The target is a bacterial Rieske domain-containing protein, from a family known for carrying an iron-sulfur cluster.

Target sequence: MSEVEYHPVAKVGDLGEEDVMAVFVGEEEIALYNIEGQYFATHGICTHEDIGLADGFVEGDLIECPLHSACFEIKTGKAVTPPAEIDLKTYPVKVEGDTIYVGVEQSI

Starting minibinder, 89 residues: QDQDEDYDEEFYDFMKAFFKFLRRARRRAARKGLKGYFVIKKKGGKWRTVYKKDPRKARRLAKRFFRRYRAKFKRAYRKRLRRRRRRRQ

The predicted pose of the binder on its target:
């Protein structure tokens, strides 16, 4: 049985609009996005290659992997363009004060 | 010897390795509690990562670097796919 546990990962000032950064919860690498003032999170590694999505490009609601231009929908994790075929895991995000939290399921 | 194909393949392999290195470097920095970002610089004939404390400025610089080479990545990748299709068929 897993429970979602929220972890502080960044401050609001760390990430500008239309941008992405890598954050970590334990060994979990997560890409954190700011889309028009709202924050979203996906698994931080491109499912086509083991490359960090934080080095990629935010284009509207899409994140483009920097190496092969695999694109994923940020809000859903859905793979949109080849060579991406496997969706990204998504994580809930909340902001309390100036701190951004990401929810991660924790195995018991 | 096809210089365009060799160059694109060498560049692709170099940048792929560099992205993997950056991923590991970011994980190491995070374990130390550092919030900055790594950029790539060439110093003394060698590529080096340089840590920048201001993550927003550093990310902007890194993105500008990668955008400059984005078209090259795509060309090298397309050439690699064409070789794979010819070999299979």
């Amino acid at each position: 049985m897993s429970e979602v546990e929220y972890h502080p990962v960044a401050k609001v000032g760390d990430l500008g609009e239309e941008d992405v950064m890598a954050v970590f919860v334990g060994e979990e690498e997560i890409a954190l996005y700011n889309i028009e003032g709202q924050y979203f999170a996906t698994h931080g590694i491109c499912t086509h290659e083991d490359i960090g999505l934080a080095d990629g490009f935010v284009e509207g609601d899409l994140i483009e992997c920097p190496l092969h231009s695999a694109c994923f929908e940020i809000k859903t994790g859905k793979a949109v363009t080849p060579p991406a075929e496997i969706d990204l895991k998504t994580y809930p995000v909340k902001v309390e004060g100036d701190t951004i939290y990401v929810g991660v399921e924790q195995s018991i | 010897q096809d210089q365009d194909e060799d160059y694109d393949e060498e560049f692709y392999d170099f940048m792929k390795a560099f992205f993997k290195f950056l991923r590991r470097a970011r994980r190491r920095a995070a374990r130390k509690g550092l919030k900055g970002y790594f950029v790539i610089k060439k110093k003394g004939g060698k590529w080096r990562t340089v840590y920048k404390k201001d993550p927003r400025k550093a990310r902007r610089l890194a993105k500008r670097f990668f955008r400059r080479y984005r078209a090259k990545f795509k060309r090298a990748y397309r050439k690699r796919l064409r070789r794979r299709r010819r070999r299979r068929q």

The target's site spreads mainly over strands and loops. It mixes acidic residues, including Asp19, Glu27, Glu29, Glu49, Asp55, Glu59 and Glu64, with nonpolar ones such as Met21, Phe24, Phe57 and Leu67. The binder meets it with two helices and a strand. All structures and binding outcomes here are computed predictions, and none has been measured.

The first design makes p.Lys74Arg in the binder's second helix, where the lysine forms a salt bridge with target Glu64. Predicted engagement with the target remains steady. The arginine only grazes target Glu64 and Ser69, so the larger cation brings no evident benefit, and Lys74 stays.

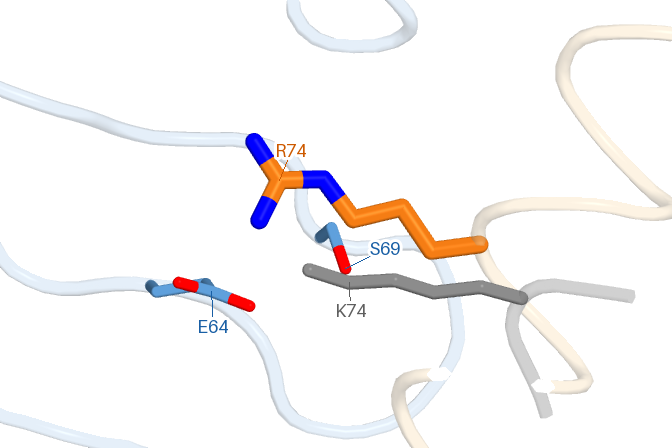
The p.Lys74Arg edit, with the old side chain in gray, the new one in orange, and target Glu64 and Ser69 in blue. Here and below, any dashes link polar atoms that lie close in one sampled model; some don't hold up in repeat predictions, and the text doesn't count them.

In the first helix, p.Glu5Asp shortens an acidic side chain that has no stable target contact. Its predicted effect is to leave binding as it is. The aspartate finds no partner either, which probably explains the indifference, and the edit is dropped.

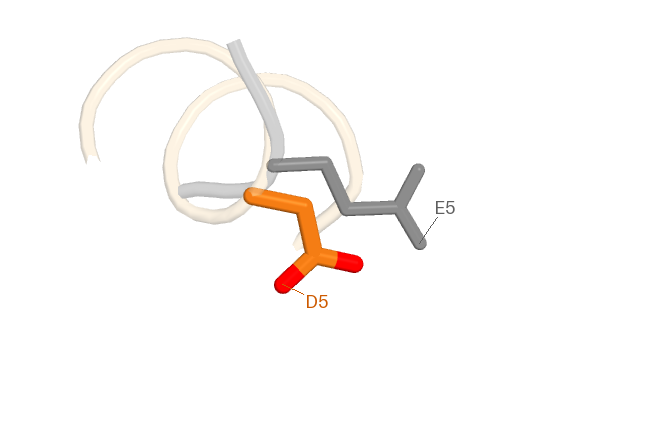
The p.Glu5Asp edit, with no target residue near enough to draw.

The edit p.Arg70Val replaces a second-helix arginine that lies against target Phe57 and pairs with Glu59 and Glu64. Should it be made, recognition is expected to deteriorate. Valine merely brushes target Pro66, and binder Tyr12 and Tyr37 lose hydrogen bonds, despite contacts gained elsewhere. A short, neutral side chain presumably cannot serve this acidic patch. Arg70 stays.

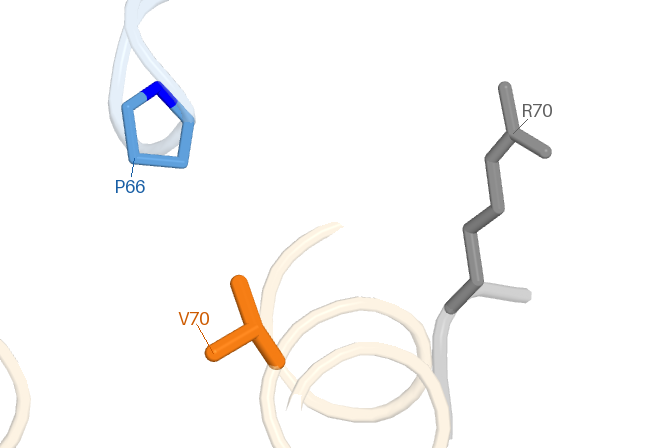
The p.Arg70Val edit beside target Pro66, with the old binder laid onto the new pose.

Next comes p.Tyr37Arg/p.Arg59Tyr/p.Arg70Phe. Binder Tyr37, on the first strand, hydrogen-bonds to target Ala54 and Asp55. Binder Arg59, on the second helix, pairs with target Asp19, touches Met21 and bonds to the Val20 and Ala54 backbones, while binder Arg70 holds its glutamate patch. This design is predicted to bind far more loosely than the start. It has no reliable placement on the target, so blame cannot be divided, and all three edits are discarded.

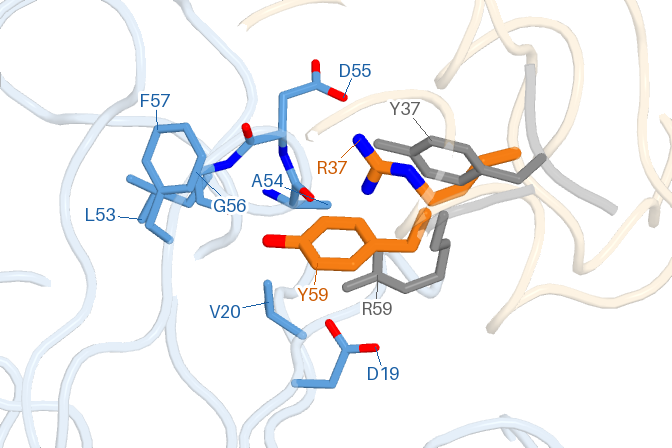
The p.Arg59Tyr/p.Tyr37Arg edits laid onto the earlier design's pose, near target Asp19, Val20, Ala54 and Asp55.

In p.Ala30His/p.Leu61Lys/p.Phe73Ile, the first-helix alanine touches target Phe24. On the second helix, the leucine has no lasting target contact and the phenylalanine meets target Leu67. Predicted engagement intensifies. Histidine keeps the Phe24 contact and adds a hydrogen bond to the target's Gly26 backbone, isoleucine still meets Leu67, and lysine has no partner. The histidine ring may help, but no edit is isolated. This becomes the best design so far.

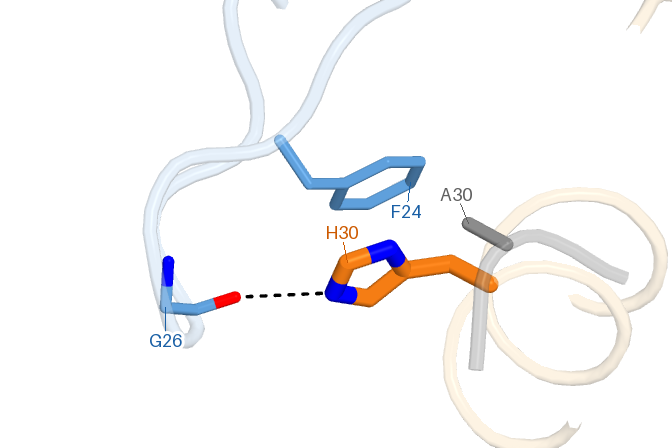
The p.Ala30His edit with target Phe24 and Gly26.

On that background, p.Leu22Phe/p.Arg59Ile/p.Lys74Tyr changes a first-helix leucine that skims target Asp55, the arginine now contacting target Asp14, Asp19 and Met21, and the lysine paired with target Glu64. The predicted effect is to weaken binding greatly. No dependable bound arrangement emerges. Adding aromatic bulk while removing salt bridges may be too much in combination, though this says little about each edit alone. None is kept.

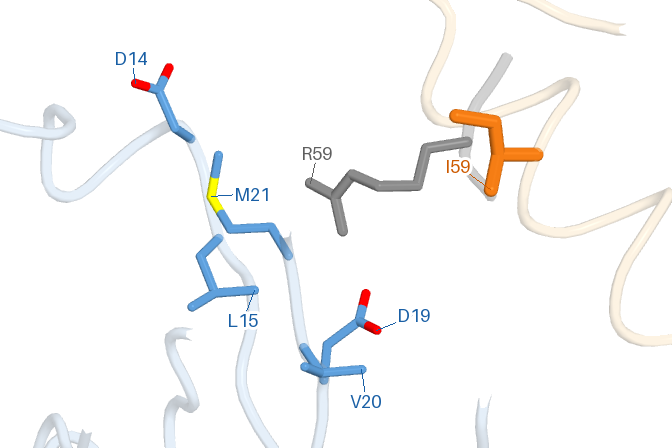
The p.Arg59Ile edit among target Asp14, Leu15, Asp19, Val20 and Met21.

Consider p.Tyr12Met/p.Arg56Gln/p.Arg59Lys/p.Tyr77Gln. Binder Tyr12, in the first helix, rests on target Leu67 and His68 and hydrogen-bonds to the latter. In the second helix, Arg56 touches target Asp14, Arg59 pairs with target Asp19, and Tyr77 leans on target His68. With these edits, recognition is expected to deteriorate. Methionine retains only target Leu67, and binder Gln77 makes glancing contact. Binder Gln56 bonds to the target's Gly13 backbone, and Lys59 keeps the salt bridge. Lost aromatic packing around target His68 is one plausible cost, and the set is dropped.

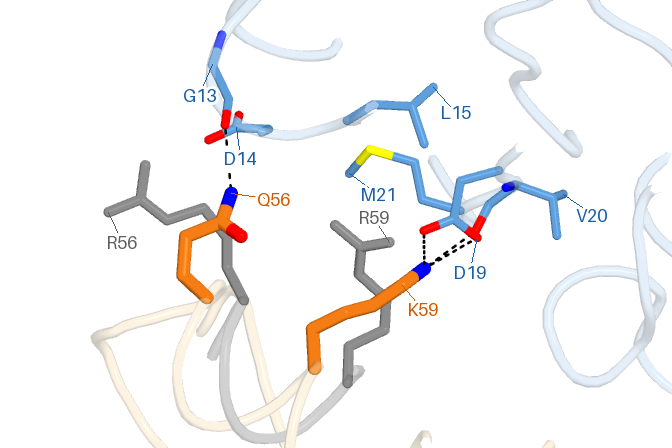
The p.Arg59Lys/p.Arg56Gln edits near target Gly13, Asp14, Asp19 and Val20.

Alone, p.Tyr12Phe removes the hydroxyl from the tyrosine that hydrogen-bonds to target His68. Modelled binding is on par with the best design so far. The ring still covers target Leu67 and His68, suggesting that the hydrogen bond is dispensable. Tyr12 is retained.

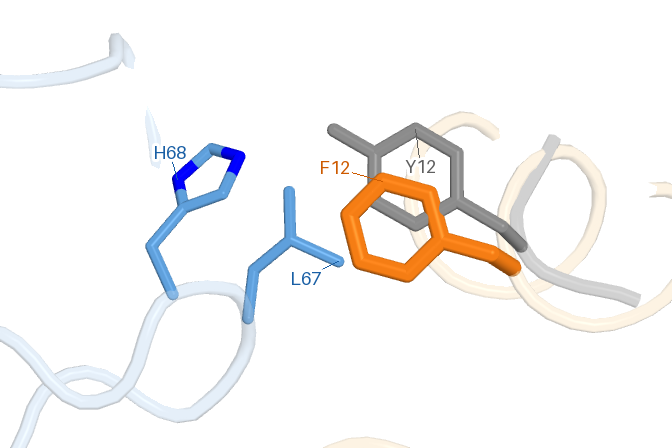
The p.Tyr12Phe edit with target Leu67 and His68.

On the binder's second strand, p.Lys52Glu reverses the charge of a residue with no stable target contact. Predicted engagement intensifies. The glutamate has no partner either, but binder Tyr37 gains contacts with target Met21 and the Ala22 backbone, while binder Lys63 loses its salt bridge to target Asp19. The effect seems indirect, and the contacts do not settle its cause. The edit is carried forward.

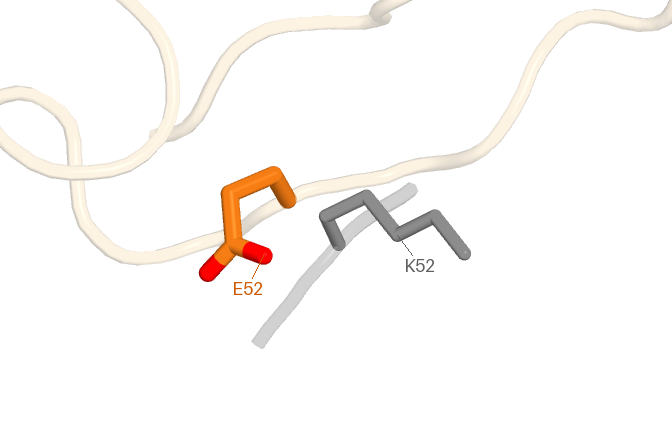
The p.Lys52Glu edit, with no target residue close enough to show.

The design p.Asp8Leu/p.Phe19Leu/p.Arg59Ile/p.Phe66Met spans both helices. The aspartate has no target partner, and binder Phe19 sits on target Ile51, Asp55, Pro66 and Leu67. The arginine pairs with target Asp19, and binder Phe66 touches target Asp55 and Phe57. Together the edits are predicted to strengthen binding. Binder Ile59 now nestles against target Leu15 and Met21, Leu19 gives up target Leu67, Met66 keeps only target Phe57, and Leu8 stays unengaged. Nonpolar packing can apparently replace the salt bridge at position 59, although the earlier design with isoleucine suggests that context matters. All four edits join the best design so far.

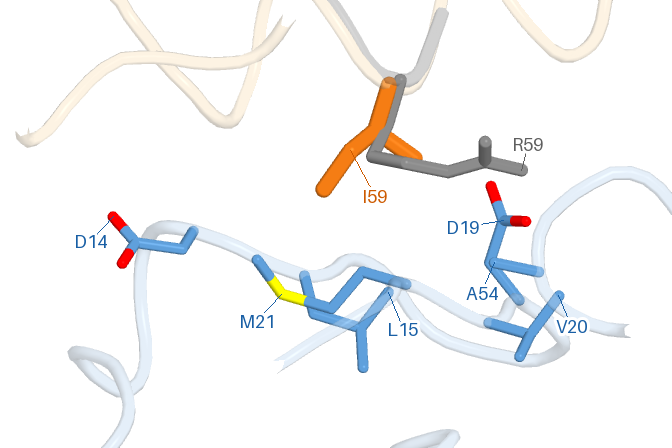
The p.Arg59Ile edit near target Leu15, Asp19, Met21 and Ala54.

With p.Tyr12Thr/p.Arg27Gln/p.Arg70Ala/p.Lys74Ile, the binder exchanges its tyrosine at target Leu67 and His68 and its cations at target Glu59 and Glu64. It also replaces first-helix Arg27, which lies on target Phe24 and pairs with Glu27 and Glu29. Should these edits be made, predicted recognition deteriorates sharply. The binder cannot be placed with confidence, plausibly because so much charge pairing disappears at once. The set is discarded.

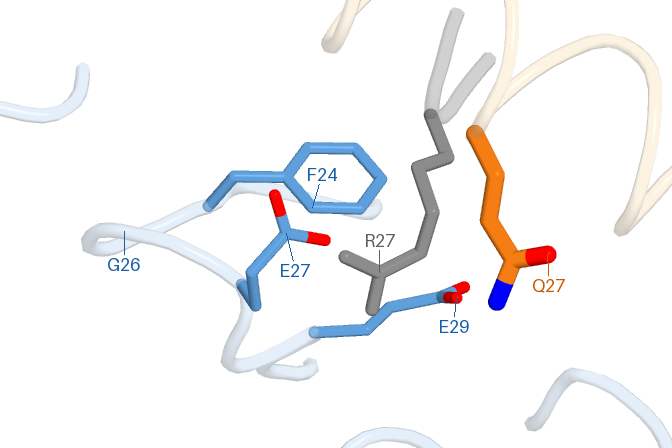
The p.Arg27Gln edit with target Phe24, Gly26, Glu27 and Glu29.

The edit p.Arg56Lys swaps cations where the arginine rests against target Gly13 and Asp14. Modelled binding is looser than for the best design so far. Lysine scarcely reaches either residue, and binder Pro55 loses its contact with target Asp14. Arginine's broad guanidinium group probably supplies packing that charge alone cannot, and it stays.

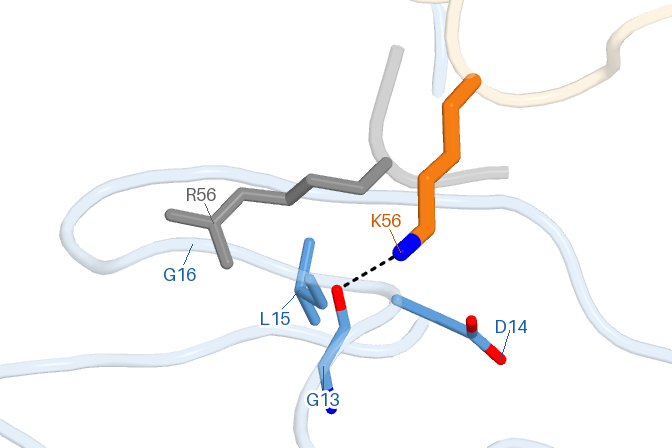
The p.Arg56Lys edit beside target Gly13, Asp14, Leu15 and Gly16.

Starting residues return in p.His30Ala/p.Lys61Leu/p.Met66Phe/p.Ile73Phe. The histidine, methionine and isoleucine touch target Phe24, Phe57 and Leu67 respectively, and the lysine has no partner. Predicted engagement fades greatly. Yet those contacts persist, and the phenylalanines add target Asp55 and Pro66, so the contacts do not explain the drop. The reversions are not adopted.

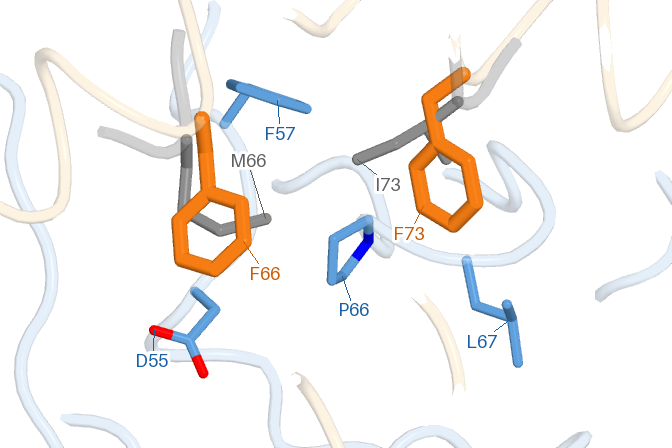
The p.Met66Phe/p.Ile73Phe edits with target Asp55, Phe57, Pro66 and Leu67.

In the second helix, p.Arg67Val replaces an arginine lying against target Phe57. Its expected effect is to weaken binding. Valine still touches that ring, so the cost may lie in losing length or positive charge near an acidic surface. Arg67 remains.

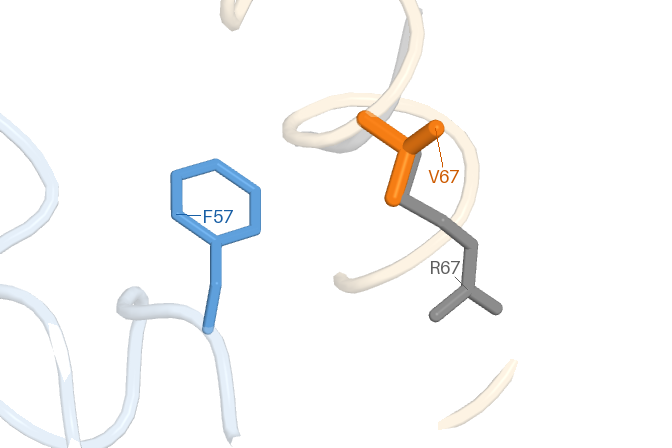
The p.Arg67Val edit against target Phe57.

Now p.Lys74Arg is tried on the current background, where the lysine still pairs with target Glu64. Should it be made, recognition is predicted to continue unaltered. This time arginine keeps the salt bridge, suggesting that either cation serves. Lysine stays.

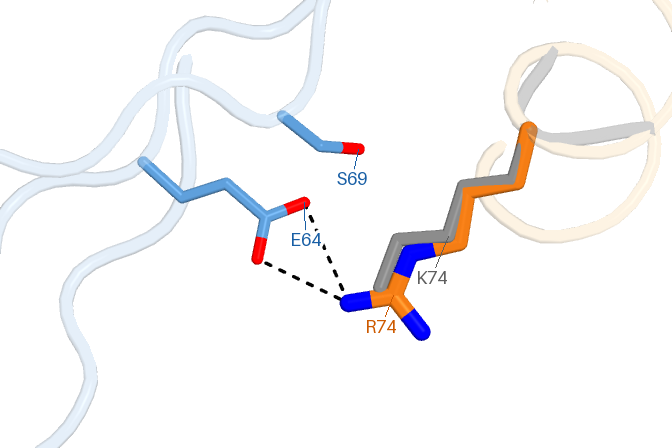
The p.Lys74Arg edit near target Glu64 and Ser69.

Along the first helix, p.Leu19Phe/p.Arg24Glu/p.His30Ala changes the leucine on target Ile51, Asp55 and Pro66, an arginine without a target partner, and the histidine on target Phe24. The binder is predicted to be looser than the best design so far. Phenylalanine regains target Leu67, alanine keeps Phe24, and glutamate makes no stable contact, leaving the cause unclear. Both designs that restore binder Ala30 lose ground, which hints at a role for histidine without isolating it. The edits are dropped.

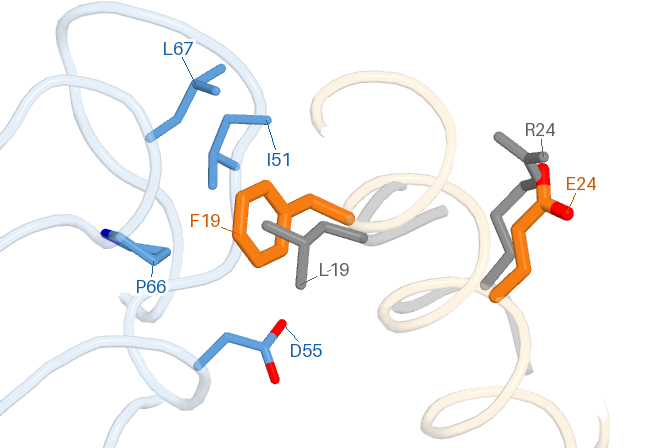
The p.Leu19Phe/p.Arg24Glu edits with target Ile51, Asp55, Pro66 and Leu67.

On the first strand, p.Lys43Arg alters a residue with no lasting target contact. Computed engagement remains steady. Arginine is equally unengaged and carries the same charge, which likely accounts for the result. Lys43 is kept.

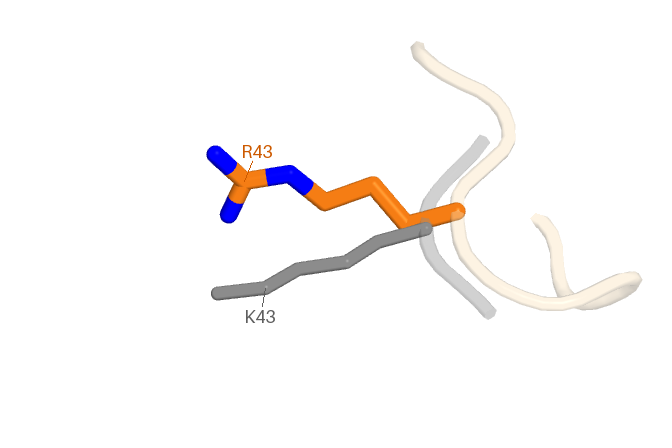
The p.Lys43Arg edit, with no target residue within drawing range.

In the first helix, p.Lys16Arg replaces a lysine that pairs with target Glu49 and lies against Leu67. The predicted effect is to weaken binding greatly. Arginine makes the same contacts, so they offer no explanation, though its bulkier tip may fit less well. Lys16 stays.

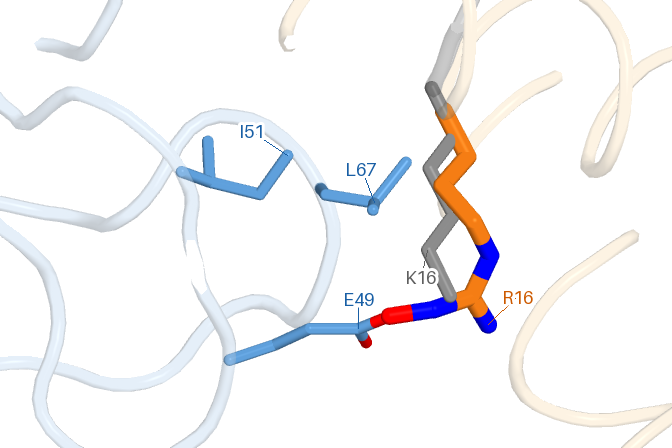
The p.Lys16Arg edit with target Glu49, Ile51 and Leu67.

The best design overall carries p.Asp8Leu/p.Phe19Leu/p.Ala30His/p.Lys52Glu/p.Arg59Ile/p.Leu61Lys/p.Phe66Met/p.Phe73Ile. It is predicted to bind far better than the start, with a confidently modelled interface.

Final sequence: QDQDEDYLEEFYDFMKAFLKFLRRARRRAHRKGLKGYFVIKKKGGKWRTVYEKDPRKAIRKAKRFMRRYRAKIKRAYRKRLRRRRRRRQ

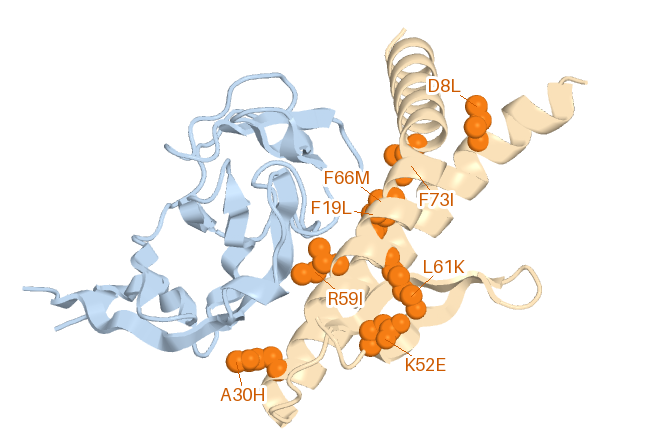
The whole final complex, with the target pale blue, the binder pale orange, and side chains that differ from the start as orange spheres.

For this target, the predictions favor long cations facing the acidic patches. The binder places Lys16 at target Glu49, Arg23 at Glu29 and Asp50, Arg26 at Asp55, Arg27 and Arg31 at Glu27, Arg70 at Glu59 and Glu64, and Lys74 at Glu64. Binder position 74 accepts either cation, whereas 16 prefers lysine and 56 prefers arginine.

Between the charges, the predictions favor an aromatic ring at binder position 12 against target Leu67, with Tyr37 retained at target Met21 and Tyr77 at target His68. The binder's aliphatic Leu19, Ile59, Met66 and Ile73, and its His30 on target Phe24, are supported only as parts of combined edits, while Glu52 helps from outside the interface. The predictions argue against shortening binder Arg67 or Arg70 to valine, stripping several salt-bridging residues together, or assuming that lysine and arginine are interchangeable.